# Substitutions in a minibinder against ribosomal protein S9

The target is 30S ribosomal protein S9 from the Parcubacteria group.

Target sequence: MPRAKAKTPKKKKVEEKKEPLAPARYIEAVGRRKTAVARVRLYPGSAGVSVNERTIETYFPWLTLQETALAPLKRAAQDAKYKITAKISGGGIRAQAEALRLGISRALVKERAELRPVLKKLDFLK

Starting binder sequence: SKKERIKALPKEYANRGKELAQRLLERLKKSGDGEVPVDPEYIEIIEEMDKQNREYMRKLDKIEAQ

Predicted complex (target, then binder):
């Protein structure tokens, strides 16, 4: 029986079937640089980075821009896994990478307030 | 194939812009605080990166639309 249609009868117990459509928990933040805007969703416990529905390597072919955008994760939050999805518009490609960096940094601070001093010292909250 | 071209195109552009990316990285290291002074060389680097990115995105969009 397809899962979408069956309501498994085991009422009281654990079961496989049905997880409700559990919403993936995420932290949302926005970063801006010049006219570039990045809306970021940070998903703790998962992995992977997408930008405008492309992988980060496809969206930013230049390694320096990938590193710019992901620096908050690599320099302040290597102890945990985070999935990032972002929608970016406006500005030039460097400004977009910087906007993404700010958005990720803001989302990290919302999730882990103790990262604020580190991210501020690295200048990733401007 | 289309999927192979989409995987290869970023690598081609990373290789084409390797010198330019290295010049940007060196200027970022000199700044020390993550922000680079806006001078004529920085502007040239950024303008050329934007030009290459526009060409890259046009090619990527064409491949994806096939």
């Amino acid at each position: 029986m397809p899962r979408a249609k069956a309501k498994t009868p085991k009422k009281k117990k654990v079961e496989e079937k049905k997880e409700p459509l559990a919403p993936a928990r995420y932290i949302e933040a926005v970063g801006r640089r010049k006219t570039a805007v990045a809306r970021v969703r940070l998903y703790p416990g998962s992995a992977g980075v997408s930008v405008n529905e492309r992988t980060i390597e496809t969206y930013f072919p230049w390694l320096t821009l990938q590193e710019t955008a992901l620096a908050p994760l690599k320099r302040a939050a290597q102890d945990a896994k985070y999935k990032i999805t972002a929608k970016i518009s406006g500005g030039g490609i460097r400004a977009q990478a910087e906007a993404l960096r700010l958005g990720i940094s803001r989302a990290l601070v919302k999730e882990r307030a103790e990262l604020r001093p580190v991210l501020k010292k690295l200048d990733f909250l401007k | 194939s289309k999927k192979e071209r989409i995987k290869a195109l970023p690598k081609e552009y990373a290789n084409r812009g390797k010198e330019l990316a290295q010049r940007l990285l060196e200027r970022l290291k000199k700044s020390g605080d993550g922000e680079v002074p806006v001078d004529p060389e920085y502007i040239e680097i950024i303008e050329e990166m934007d030009k290459q990115n526009r060409e890259y995105m046009r090619k990527l969009d064409k491949i994806e639309a096939q």

All structures and binding effects described here are computed predictions, not measurements.

## P10W

Replacing Pro10, in the binder's first helix, with tryptophan gives a large predicted loss. The proline rests against the target's Pro61, whereas the mutant cannot be placed reliably on the target. The indole may be hard to accommodate here, and the starting design remains the incumbent.

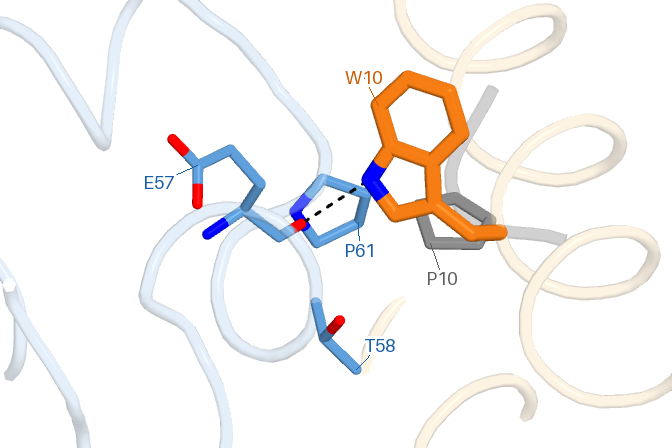
P10W beside target Glu57, Thr58 and Pro61, with the old side chain gray, the new one orange and target residues blue. In every panel, a dashed line is a polar contact in that particular model; the text counts only contacts that most of the models share.

## R23K

R23K, also in the first helix, leaves predicted binding essentially unchanged. Neither arginine nor lysine keeps a consistent contact with the target, and the positive charge is preserved, so the interface presumably has little to respond to. Arg23 stays.

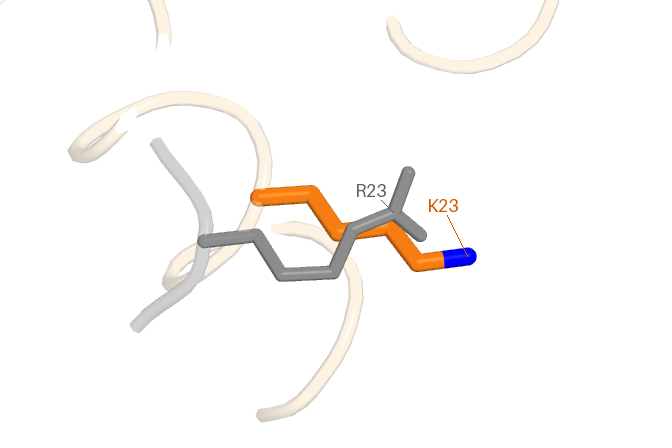
R23K, with no target residue near enough to be drawn.

## P10V

The P10V mutant outperforms the starting design in silico and becomes the incumbent. Valine keeps the nonpolar contact with target Pro61, although binder Leu28 loses its contact with target Arg94. These contacts do not account for the gain.

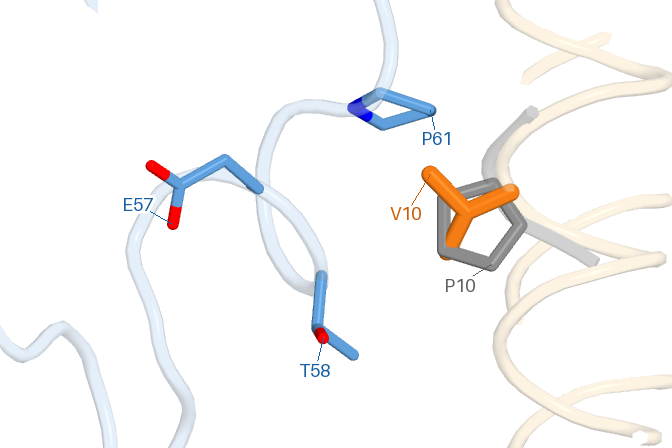
P10V with target Glu57, Thr58 and Pro61.

## L20R

Arginine in place of Leu20 is predicted to diminish binding. In the incumbent, this first-helix leucine lies against target Trp62, which the arginine only grazes. Trading a hydrophobic contact with the indole for a flexible, charged side chain is the likely cost, and Leu20 is retained.

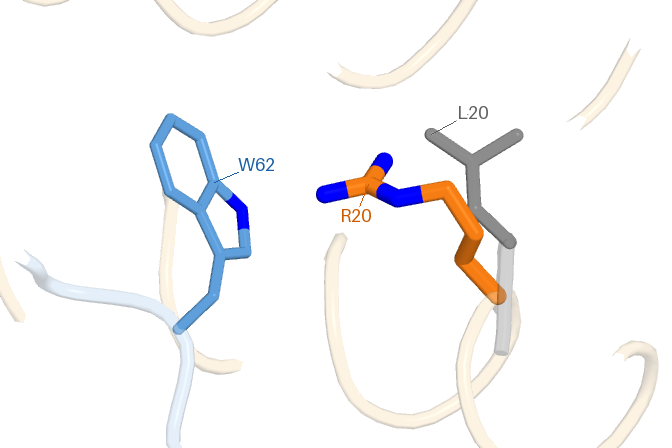
L20R next to target Trp62.

## M57I

In the second helix, M57I yields what is expected to be a much weaker binder. Met57 leans on target Tyr59, but with isoleucine no dependable binding mode emerges. Both residues are hydrophobic, so methionine's reach and flexibility may be what matters. The substitution is dropped.

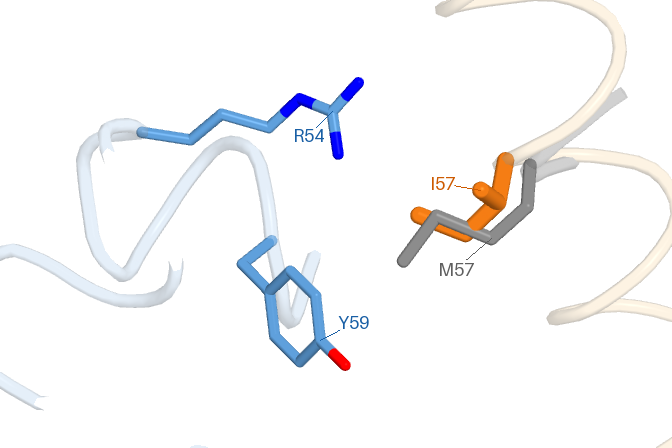
M57I with target Arg54 and Tyr59.

## N53A

The second-helix substitution N53A is about neutral in silico and is not adopted. Alanine preserves asparagine's contact with target Ile93 and also touches Trp62, as binder Tyr56 now does. Meanwhile, binder Met49 moves from target Trp62 to Arg94, binder Leu20 leaves Trp62, and binder Asp50 loses its hydrogen bond to the Ile93 backbone. The gains and losses may roughly cancel.

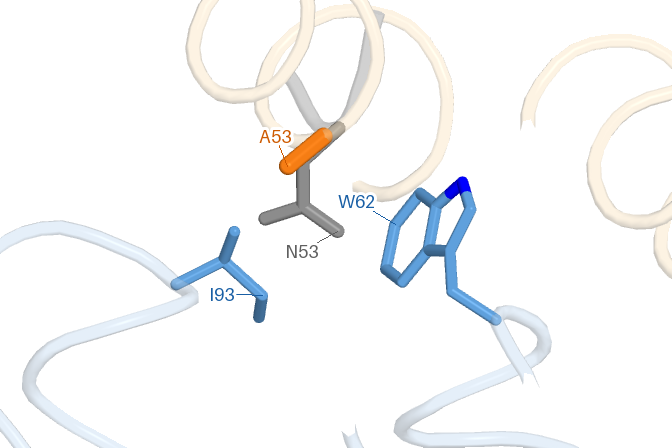
N53A near target Trp62 and Ile93.

## L60I

A large predicted loss follows from L60I, so leucine stays. From the second helix, Leu60 sits against target Arg54 and Thr58, while isoleucine scarcely reaches Arg54 and loses Thr58. Because the two are isomers, this points to shape: branching nearer the backbone probably puts the bulk where it cannot fill the site.

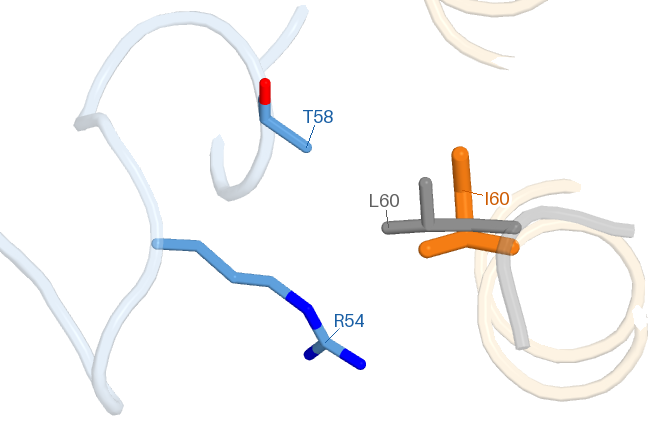
L60I beside target Arg54 and Thr58.

## Y56A

Y56A underperforms the incumbent by a wide margin in silico and is discarded. Tyr56, in the second helix, hydrogen-bonds to the backbone of target Thr58 and lies against Pro61. Alanine offers neither hydroxyl nor ring, and the mutant's position on the target becomes uncertain, suggesting that the tyrosine is an anchor.

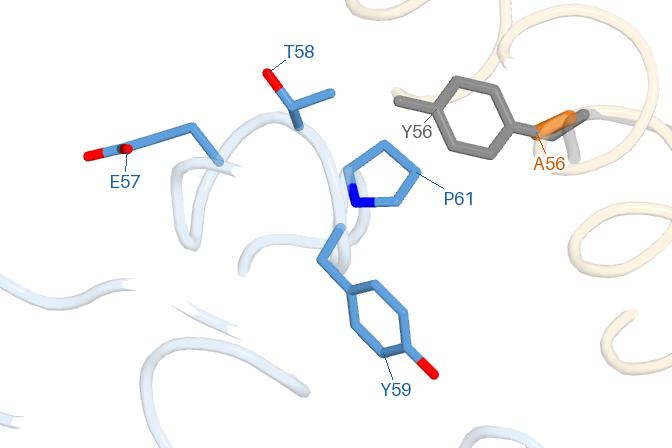
Y56A laid onto the earlier design's pose, with target Glu57, Thr58, Tyr59 and Pro61.

## V10L

Lengthening Val10 to leucine is predicted to diminish binding sharply. Leucine retains the contact with target Pro61 and adds Glu57. The backbone of binder Tyr13 gains a hydrogen bond to target Trp62, while binder Leu20 loses touch with that residue. Nothing in this exchange clearly explains so large a loss, and valine is kept.

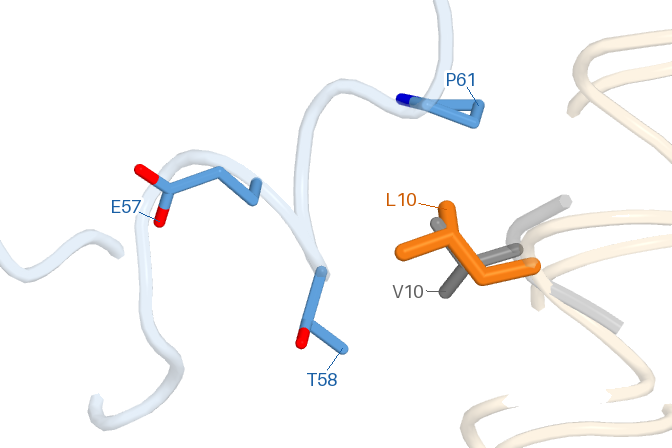
V10L with target Glu57, Thr58 and Pro61.

## Y56R

The Y56R mutant is expected to be a far weaker binder, and the incumbent stands. Where tyrosine engages the target's Thr58 backbone and Pro61, arginine leaves the complex without a trustworthy arrangement. Length and hydrogen-bond donors apparently cannot replace a hydroxyl held on a rigid aromatic ring, which agrees with the alanine result.

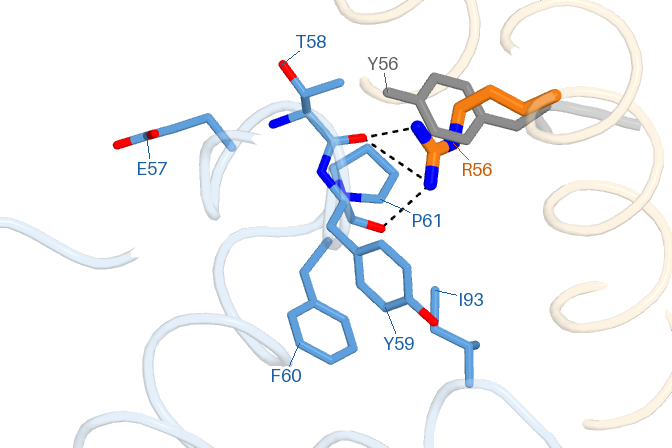
Y56R among target Glu57, Thr58, Tyr59, Phe60, Pro61 and Ile93.

## Q52L

Q52L, in the second helix, is predicted to boost binding and joins P10V in the incumbent. Both side chains meet target Trp62, but nonpolar leucine is plausibly a better partner for the indole than a polar amide. Trp62 also gains a hydrogen bond with the binder's Tyr13 backbone and a contact with its Asn53, while losing its Leu20. Binder Asp50 now touches target Gly92.

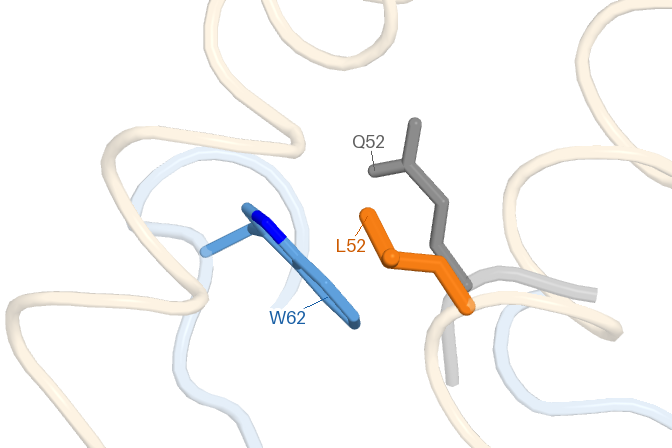
Q52L next to target Trp62.

## V10A

Trimming Val10 to alanine makes little predicted difference, so valine remains. In this incumbent it contacts target Thr58 and Pro61, whereas alanine merely brushes Glu57 and Pro61. Binder Ala14 takes up the packing against Pro61, and binder Glu35 forms a salt bridge with target Lys126. These may compensate, even though binder Asp50 parts from target Gly92.

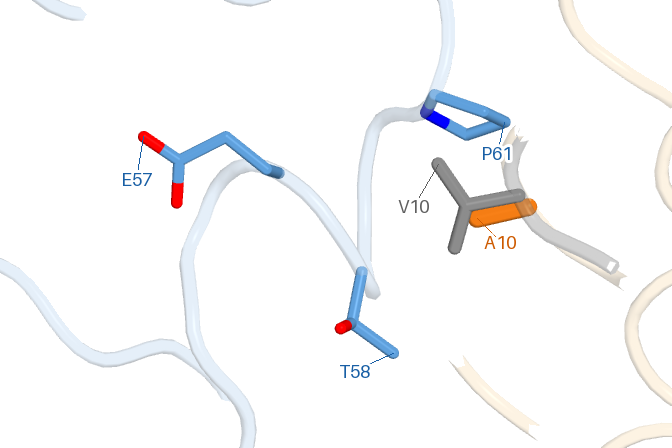
V10A with target Glu57, Thr58 and Pro61.

## Y13S

Serine at Tyr13, in the first helix, brings a predicted loss and is not carried forward. It keeps the backbone hydrogen bond to target Trp62, adds one from its side chain and touches target Pro61. However, the binder's Ile46, Asp50 and Asn53 lose their packing with target Arg94, Gly92 and Trp62, respectively. The local gains seem to come at the second helix's expense.

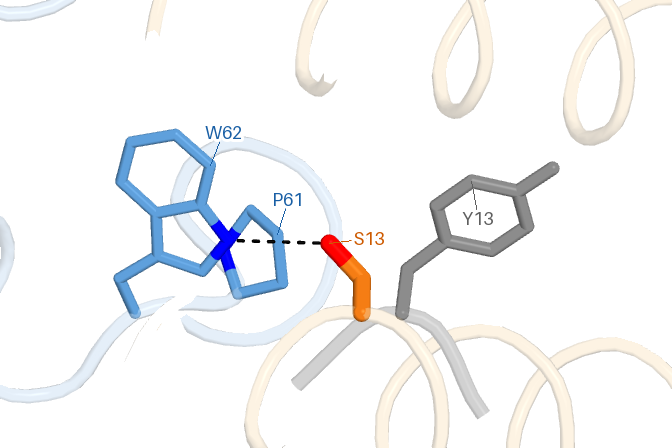
Y13S beside target Pro61 and Trp62.

## G17S

The first-helix mutant G17S underperforms severely in silico, and glycine stays. Gly17 hardly meets target Trp62, while serine presses against it. The binder also loses the Tyr13 backbone hydrogen bond to Trp62 and the contacts of Ile46 and Asp50 with target Arg94 and Gly92. Glycine probably leaves room for the indole that even a small side chain intrudes upon.

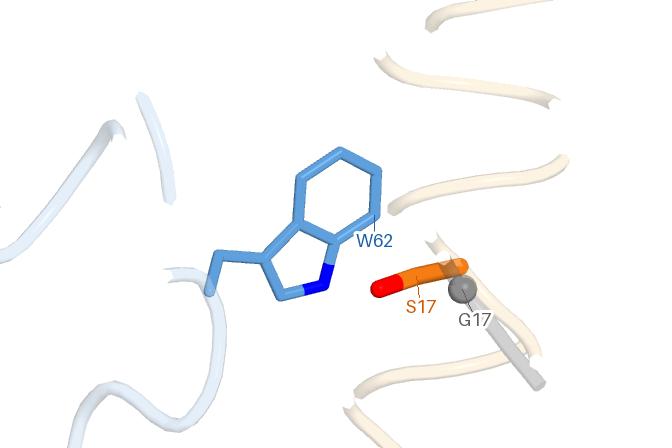
G17S next to target Trp62.

## D50G

D50G produces a large predicted loss and is set aside. Asp50, in the second helix, contacts target Gly92 and hydrogen-bonds to the Ile93 backbone, while glycine makes no lasting contact. A carboxylate is a good acceptor for an exposed backbone NH, so its removal is a likely cause, though glycine may also loosen the helix.

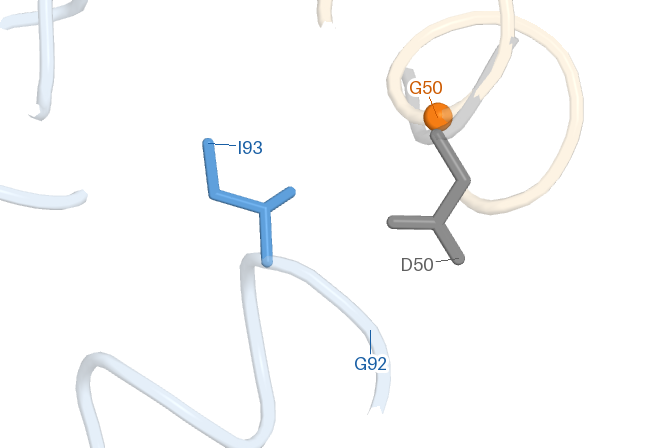
D50G with target Gly92 and Ile93.

## V10Y

V10Y is on a par with the incumbent in silico, and Val10 is retained. Tyrosine keeps the contact with target Thr58 and exchanges Pro61 for Glu57, leaving binder Ala14 to cover Pro61. Alanine and tyrosine are thus tolerated, while leucine and tryptophan were not in earlier backgrounds, so size alone cannot explain this position.

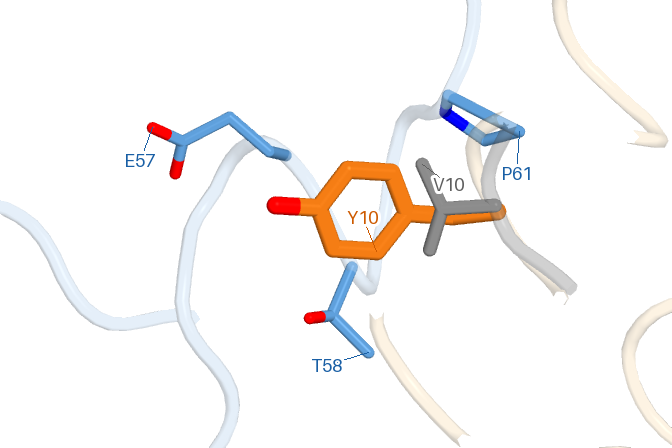
V10Y with target Glu57, Thr58 and Pro61.

## A21D

Aspartate in place of Ala21, in the first helix, gives a predicted gain and enters the incumbent. Alanine touches only target Trp62. Aspartate keeps that contact, packs against target Thr64, and hydrogen-bonds to the backbones of Leu63 and Thr64 and to the Thr64 side chain; its own backbone bonds to Thr64 as well. These residues begin a target helix, so the carboxylate probably caps its free NH groups, outweighing the lost contact between binder Val10 and target Pro61.

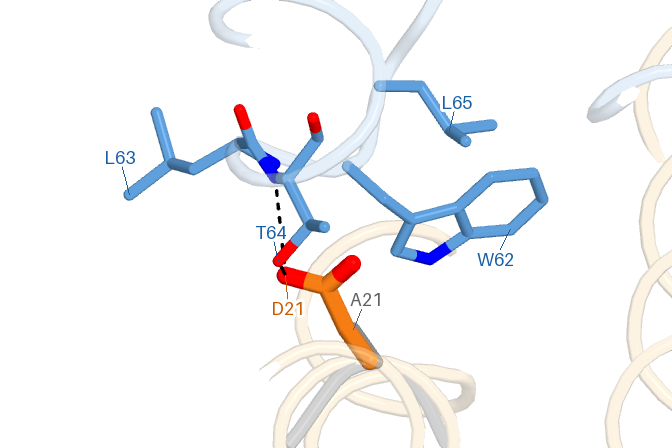
A21D with target Trp62, Leu63, Thr64 and Leu65.

## P10V/A21D/Q52L

The best design overall is P10V/A21D/Q52L, which has a confidently modelled interface and is expected to be a much stronger binder than the starting design.

Final binder sequence: SKKERIKALVKEYANRGKELDQRLLERLKKSGDGEVPVDPEYIEIIEEMDKLNREYMRKLDKIEAQ

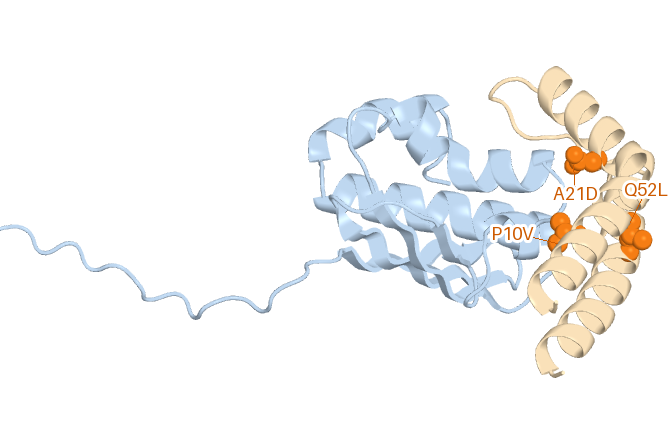
The whole final complex, with the target pale blue, the binder pale orange and the P10V/A21D/Q52L side chains as orange spheres.

The predictions favor a binder that surrounds target Trp62 without crowding it. The binder's Leu52 and Met49 supply nonpolar surface, Asn53 lies alongside, the Tyr13 backbone adds a hydrogen bond, and Gly17 appears to leave the necessary space. They also favor side chains that hydrogen-bond to exposed target backbone: Asp21 at Leu63 and Thr64, Asp50 at Ile93, and Tyr56 at Thr58.

Farther along the second helix, the preference is for particular hydrophobic shapes, with Met57 against target Tyr59 and Leu60 against target Arg54 and Thr58. Binder Asp61 and Glu64 form modelled salt bridges with Arg54, Leu24 meets target Thr64, and Leu28 and Ile46 meet target Arg94, though no mutant tests these positions. At binder position 10, valine is favored over proline, with alanine and tyrosine comparable to valine.

The substitutions to avoid, on these predictions, are isoleucine at 57 or 60, arginine at 20, serine at 13 or 17, leucine or tryptophan at 10, and those that remove Tyr56's ring or Asp50's carboxylate.